Mutational analysis of a nanobody designed against an anti-sigma factor antagonist

The target is an anti-sigma factor antagonist from Deferribacterales: MWEYKNEGGITTVITPPKSINYDTLEDFRKLVRELAESGCVKAVINMNRTIYIDSSGLGTLVKAAADLRHSGGDLRLAAVSPGITDILRITSLHKVLKVYKDTESALKSYG

The starting nanobody, numbered sequentially along its chain: QVQLQESGGGLVQPGGSLRLSCAASGTDLDLLYMGWYRQAPGKERELVASIIDDEYIDYAESVEGRFTISRDNVKNTLYLQMNSLKPEDTAMYYCRDILRNSWGQGTQVTVSS

All structures and effects on binding described here are computed predictions, not measurements.

1. The first candidate carries D58E/L99N. In the starting nanobody, the initial working design, D58 grazes the target's K95, and L99 in CDR3 brushes its S55, L58, G59 and L93. The variant should bind less tightly than the working design. It has no reliable placement, possibly because polar asparagine suits this partly hydrophobic patch poorly.

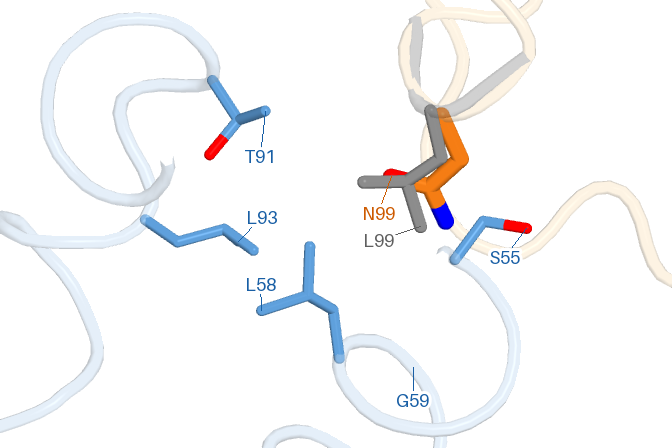
L99N near the target's S55, L58, G59 and L93, with the old side chain gray, the new one orange and target residues blue. In every panel, a dashed line is a polar contact in that particular model; the text follows the consensus of the predictions, so the two can differ.

2. In L32F/Y33G/D53L/L99E, the original L32 rests on the target's G59, Y33 hydrogen-bonds to its T91 backbone and contacts L93, D53 pairs with its K63, and L99 makes only glancing contact. Due to these mutations, the predicted interaction is undermined. The binding mode is uncertain; removing the tyrosine ring and placing a charge near target leucines are both plausible costs.

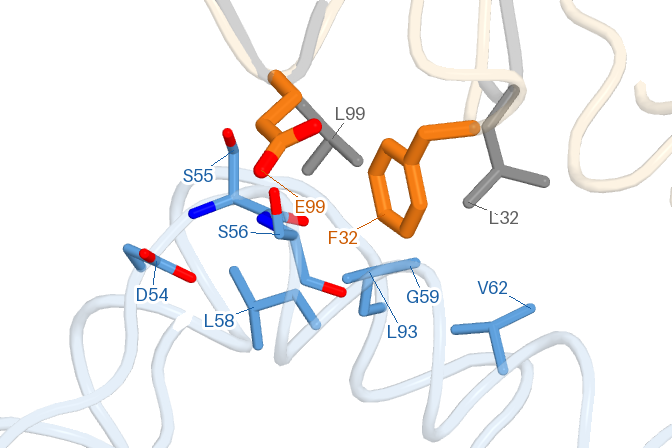
L99E and L32F beside the target's S55, L58, G59, V62 and L93.

3. L32N/Y33F alters the CDR1 residues facing the target's G59, T91 and L93. Incorporating it is expected to reduce affinity. No dependable complex emerges. Phenylalanine lacks the hydroxyl that presumably bonds to the target backbone, while asparagine offers less nonpolar surface than leucine.

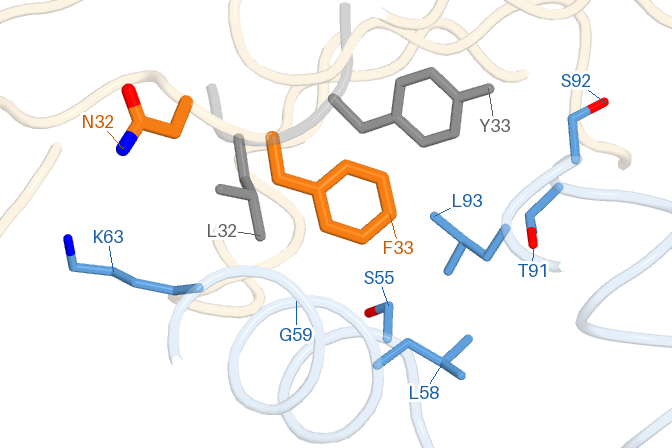
Y33F and L32N with the target's G59, K63, T91 and L93.

4. L32W/Y33A/I52V/Y56V changes the same pair and extends into CDR2, where I52 lies against the target's V62 and V96, and Y56 contacts its R69 and V96, hydrogen-bonding to the arginine. This variant should bind more weakly than the working design. Its orientation is unresolved, perhaps because three contacting side chains shrink while a fourth grows bulky.

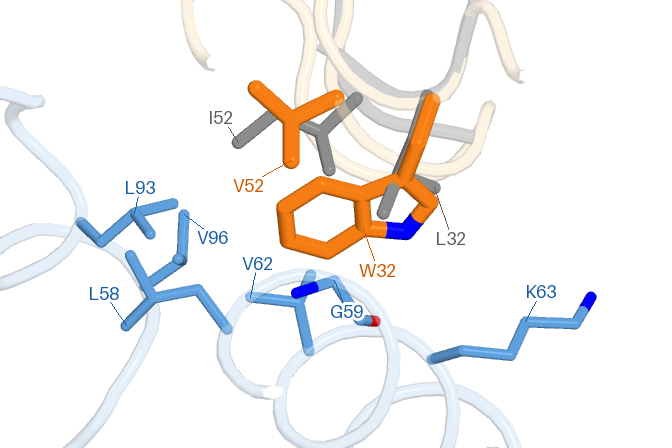
L32W and I52V near the target's G59, V62, L93 and V96.

5. The next candidate is L31I/I52F/E55G/D58N. The binder's L31 has no lasting contact, I52 meets the target's V62 and V96, E55 touches its A66 and hydrogen-bonds to H70, and D58 skims its K95. With these mutations, the modelled interaction is weakened. No clear arrangement is found; phenylalanine may crowd the valines, and glycine gives up the glutamate's contacts.

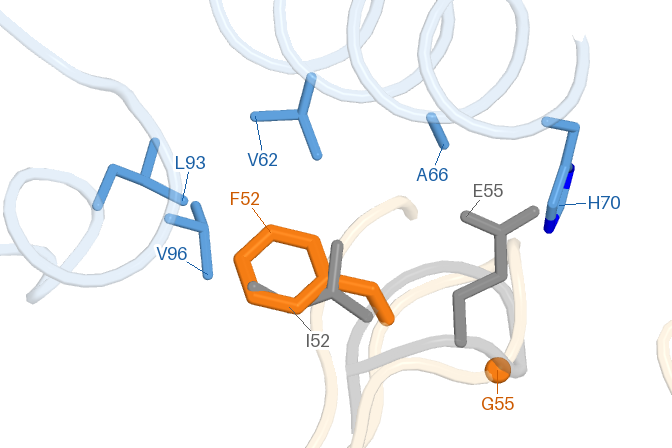
I52F and E55G with the target's V62, A66, H70 and V96.

6. L32F/Y56L replaces the leucine over the target's G59 and the tyrosine bonded to its R69. Incorporating the pair is predicted to lower affinity. The nanobody cannot be placed with confidence. A ring may fit poorly at position 32, and leucine cannot reproduce the tyrosine's hydrogen bond.

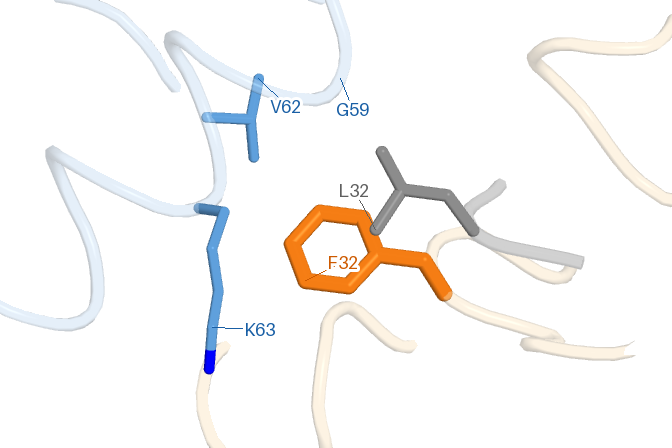
L32F beside the target's G59, V62 and K63.

7. In L29A/L32V/D53N/N101D, the binder's L29 and N101 have no stable contacts, L32 touches the target's G59, and D53 forms a salt bridge with its K63. The variant should bind far more tightly, and it becomes the working design. V32 now meets the target's G59, V62 and K63, while N53 hydrogen-bonds to its V62 backbone and touches A66. A29 and D101 stay out of contact.

Elsewhere, the binder's D30 reaches the target's K63, I52 reaches L93, and E55 trades contact with H70 for a salt bridge to R69. The binder's Y56 leaves the target's V96 and now bonds to K95. Compact valine may let the helix around G59 sit closer, although no single mutation can be credited.

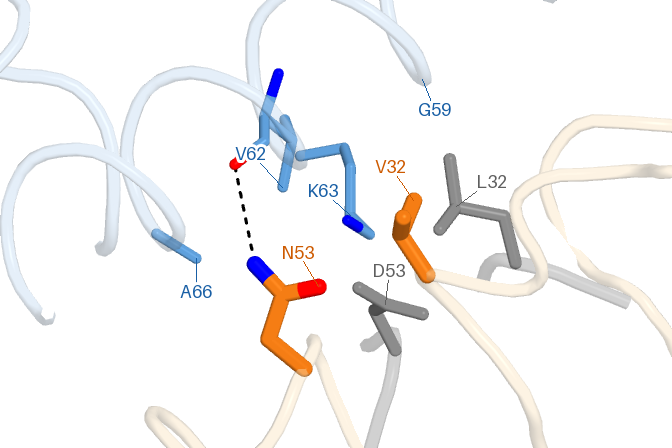
D53N and L32V against the target's G59, V62, K63 and A66.

8. V32N/Y33F/N53S/I98D alters the valine on the target's G59, V62 and K63, the residues bonded to its T91 and V62 backbones, and the noncontacting I98. Due to these mutations, the predicted interaction is severely undermined. No trustworthy placement remains, plausibly because position 32 turns polar as position 33 loses its hydroxyl.

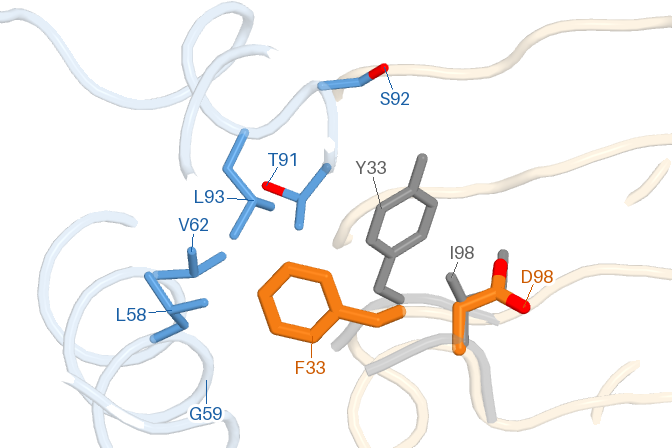
Y33F and I98D with the target's L58, G59, T91 and L93.

9. V32N/Y33F/N53L/I98L repeats those CDR1 changes, but puts leucine in place of N53, which bonds to the target's V62, and of the noncontacting I98. Incorporating it is expected to reduce affinity sharply. The complex is again ill-defined, which casts suspicion on the shared V32N/Y33F without separating the two.

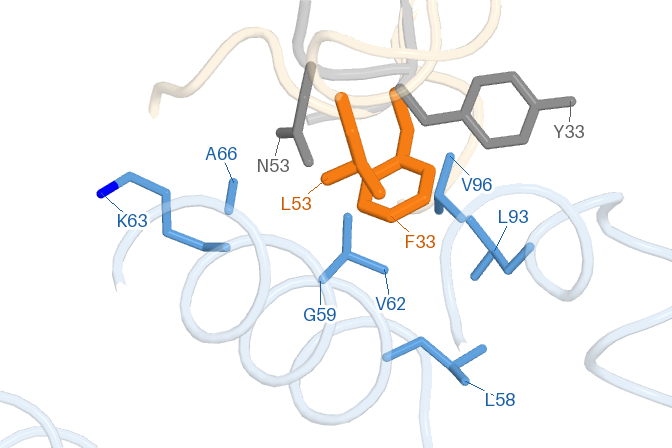
Y33F and N53L near the target's V62, K63, A66 and L93.

10. N53W/Y56R replaces the asparagine at the target's V62 and A66 and the tyrosine hydrogen-bonded to its K95. The variant should bind much more tightly and is carried forward as the working design. W53 lies against the target's K63, and R56 against its K95 and V96. The binder's E55 gains contact with the target's V96 and R100 hydrogen-bonds to its S56, while D30 largely leaves K63.

The indole probably covers the lysine's aliphatic stem. The long stem of R56 may likewise offset its positive charge sitting near the target's K95, but the two contributions cannot be separated.

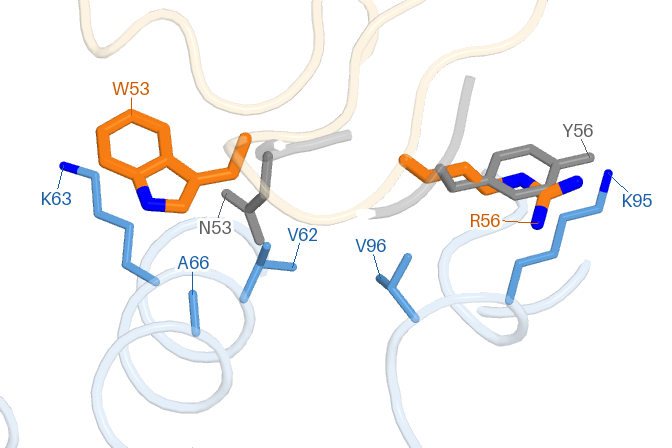
Y56R and N53W beside the target's K63, K95 and V96.

11. In E55D/R100G, the original E55 touches the target's A66 and V96 and pairs with R69, while R100 contacts its S55 and bonds to S56. These mutations greatly weaken the modelled interaction. No firm binding mode survives. Aspartate keeps the charge but may lack the reach, and glycine removes the arginine side chain altogether.

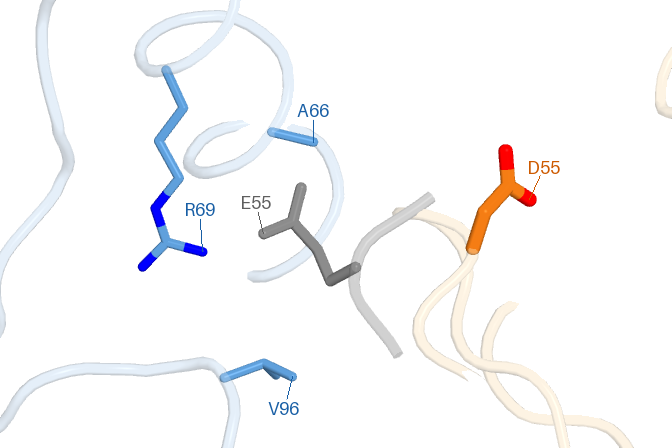
E55D with the target's A66, R69 and V96.

12. W53P/R56N exchanges the residues lying on the target's K63, K95 and V96. Incorporating it is predicted to cut affinity steeply. The nanobody adopts a different pose, in which P53 only grazes the target's S55 and N56 has no persistent partner. Shorter side chains probably forfeit the earlier packing, and proline may distort CDR2.

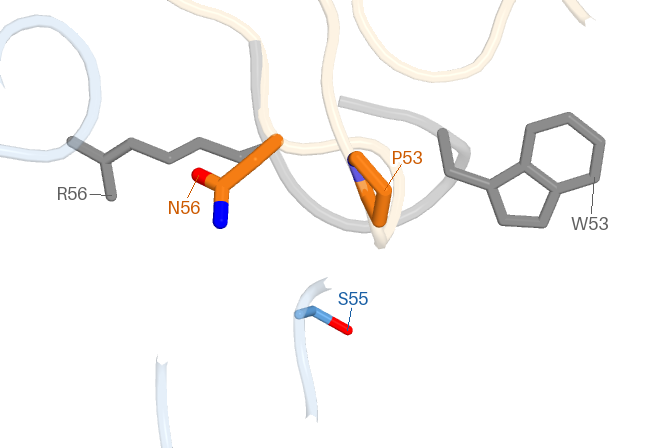
R56N and W53P, shown with the target's S55.

13. The next candidate carries D30E/Y33I/L99Y/R100K. The binder's D30 skims the target's K63, Y33 engages its T91 and L93, and R100 bonds to its S56. The binder's L99 now touches the target's L58 and T91 and makes a backbone hydrogen bond to S55. The variant should bind far less tightly than the working design. Its position is indeterminate; isoleucine cannot supply the tyrosine's hydrogen bond, and a ring at 99 may be too large.

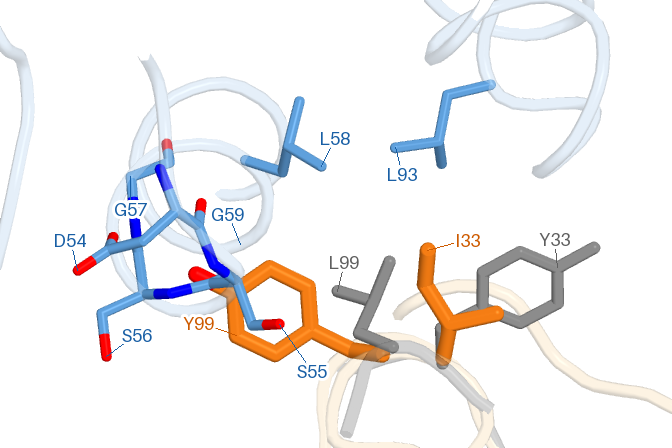
L99Y and Y33I near the target's S55, L58, G59 and L93.

14. Y33F/R100I alters the residues hydrogen-bonded to the target's T91 backbone and S56. Due to this pair, the predicted interaction is strongly undermined. F33 merely brushes the target's T91 and L93, and I100 its S55. The binder's L99 loses the target's L58, although D30 gains a salt bridge to K63. The lost hydrogen bonds may have held the neighboring nonpolar contacts in place.

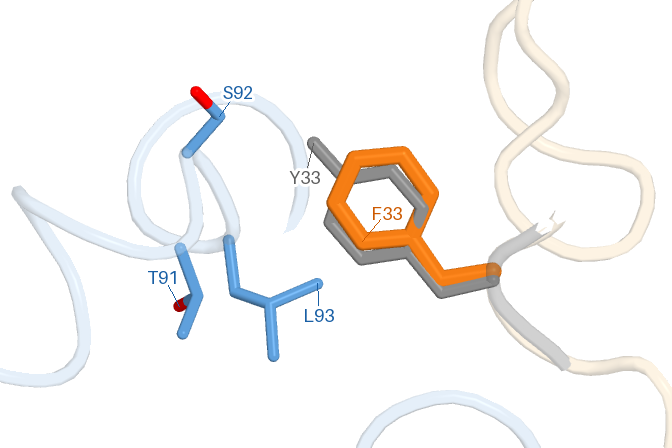
Y33F beside the target's T91, S92 and L93.

15. A29S/V32L/R56Y/D101N changes the noncontacting A29 and D101, the valine on the target's G59, V62 and K63, and the arginine on its K95 and V96. Incorporating it is expected to lower affinity greatly. No convincing complex forms, even though three mutations restore starting residues. Leucine may be too long for the closer fit at 32, whereas tyrosine at 56 was compatible with candidate 7.

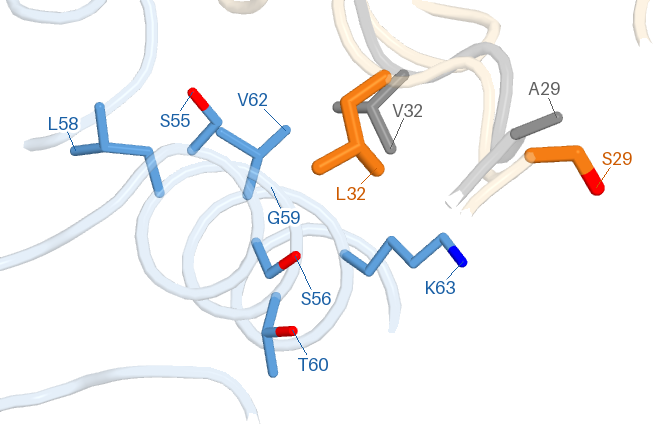
V32L and A29S with the target's G59, V62 and K63.

16. In D28G/V32D/W53D/R56Y, the original D28 has no steady partner, V32 and W53 share the target's K63, and R56 meets its K95 and V96. The variant should bind much more weakly than the working design. Its placement is unreliable, suggesting that acids near the target's K63 do not make up for lost nonpolar contact.

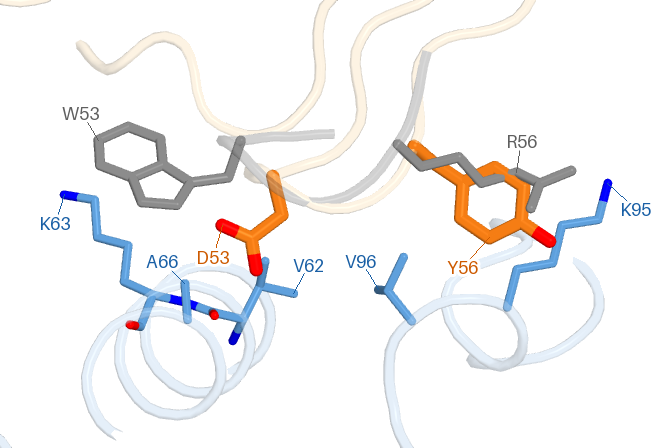
R56Y and W53D near the target's K63, K95 and V96.

17. V32E/E55Q replaces the valine against the target's G59, V62 and K63 and the glutamate paired with its R69. With these mutations, the modelled interaction is badly weakened. No well-defined complex results. Position 32 probably buries a charge, while neutral glutamine cannot form the salt bridge.

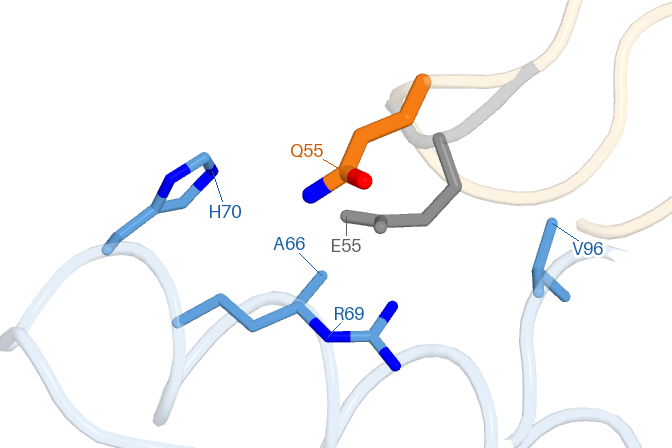
E55Q with the target's A66, R69 and V96.

The best design overall is candidate 10, carrying L29A/L32V/D53W/Y56R/N101D relative to the start. It is predicted to bind far better than the starting nanobody, with moderate confidence in its interface.

Its sequence is: QVQLQESGGGLVQPGGSLRLSCAASGTDADLVYMGWYRQAPGKERELVASIIWDERIDYAESVEGRFTISRDNVKNTLYLQMNSLKPEDTAMYYCRDILRDSWGQGTQVTVSS

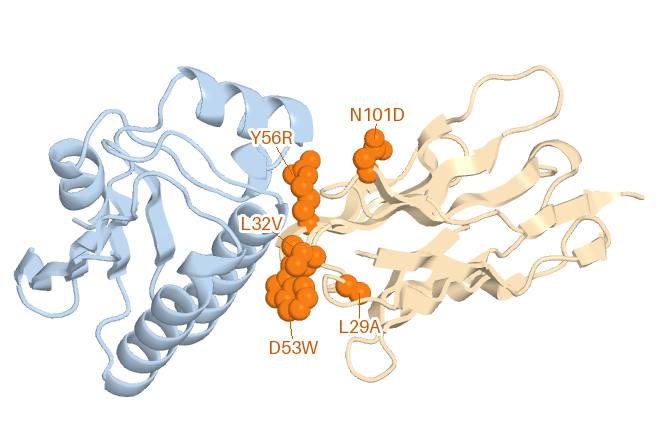
The final complex, with the target pale blue, the binder pale orange and side chains that differ from the start as orange spheres.

The predictions favor a binder that covers the target's largely helical surface from S55 to R69 and from T91 to V96, combining nonpolar contact with well-placed polar bonds. In CDR1, they favor a compact valine at 32 against the target's G59 and V62, and tyrosine at 33 to bond to its T91 backbone. In CDR2, they favor isoleucine at 52 on the target's L93 and V96, tryptophan at 53 on K63, glutamate at 55 for R69, and a long arginine at 56 along K95 and V96. In CDR3, they favor leucine at 99 by the target's L58 and T91, and arginine at 100 by S55 and S56.

They disfavor bulky, polar or charged residues at binder positions 32 and 99, loss of the hydroxyl at 33, a shorter or neutral residue at 55, and replacement of R100. Because every candidate combines mutations, these preferences remain inferences.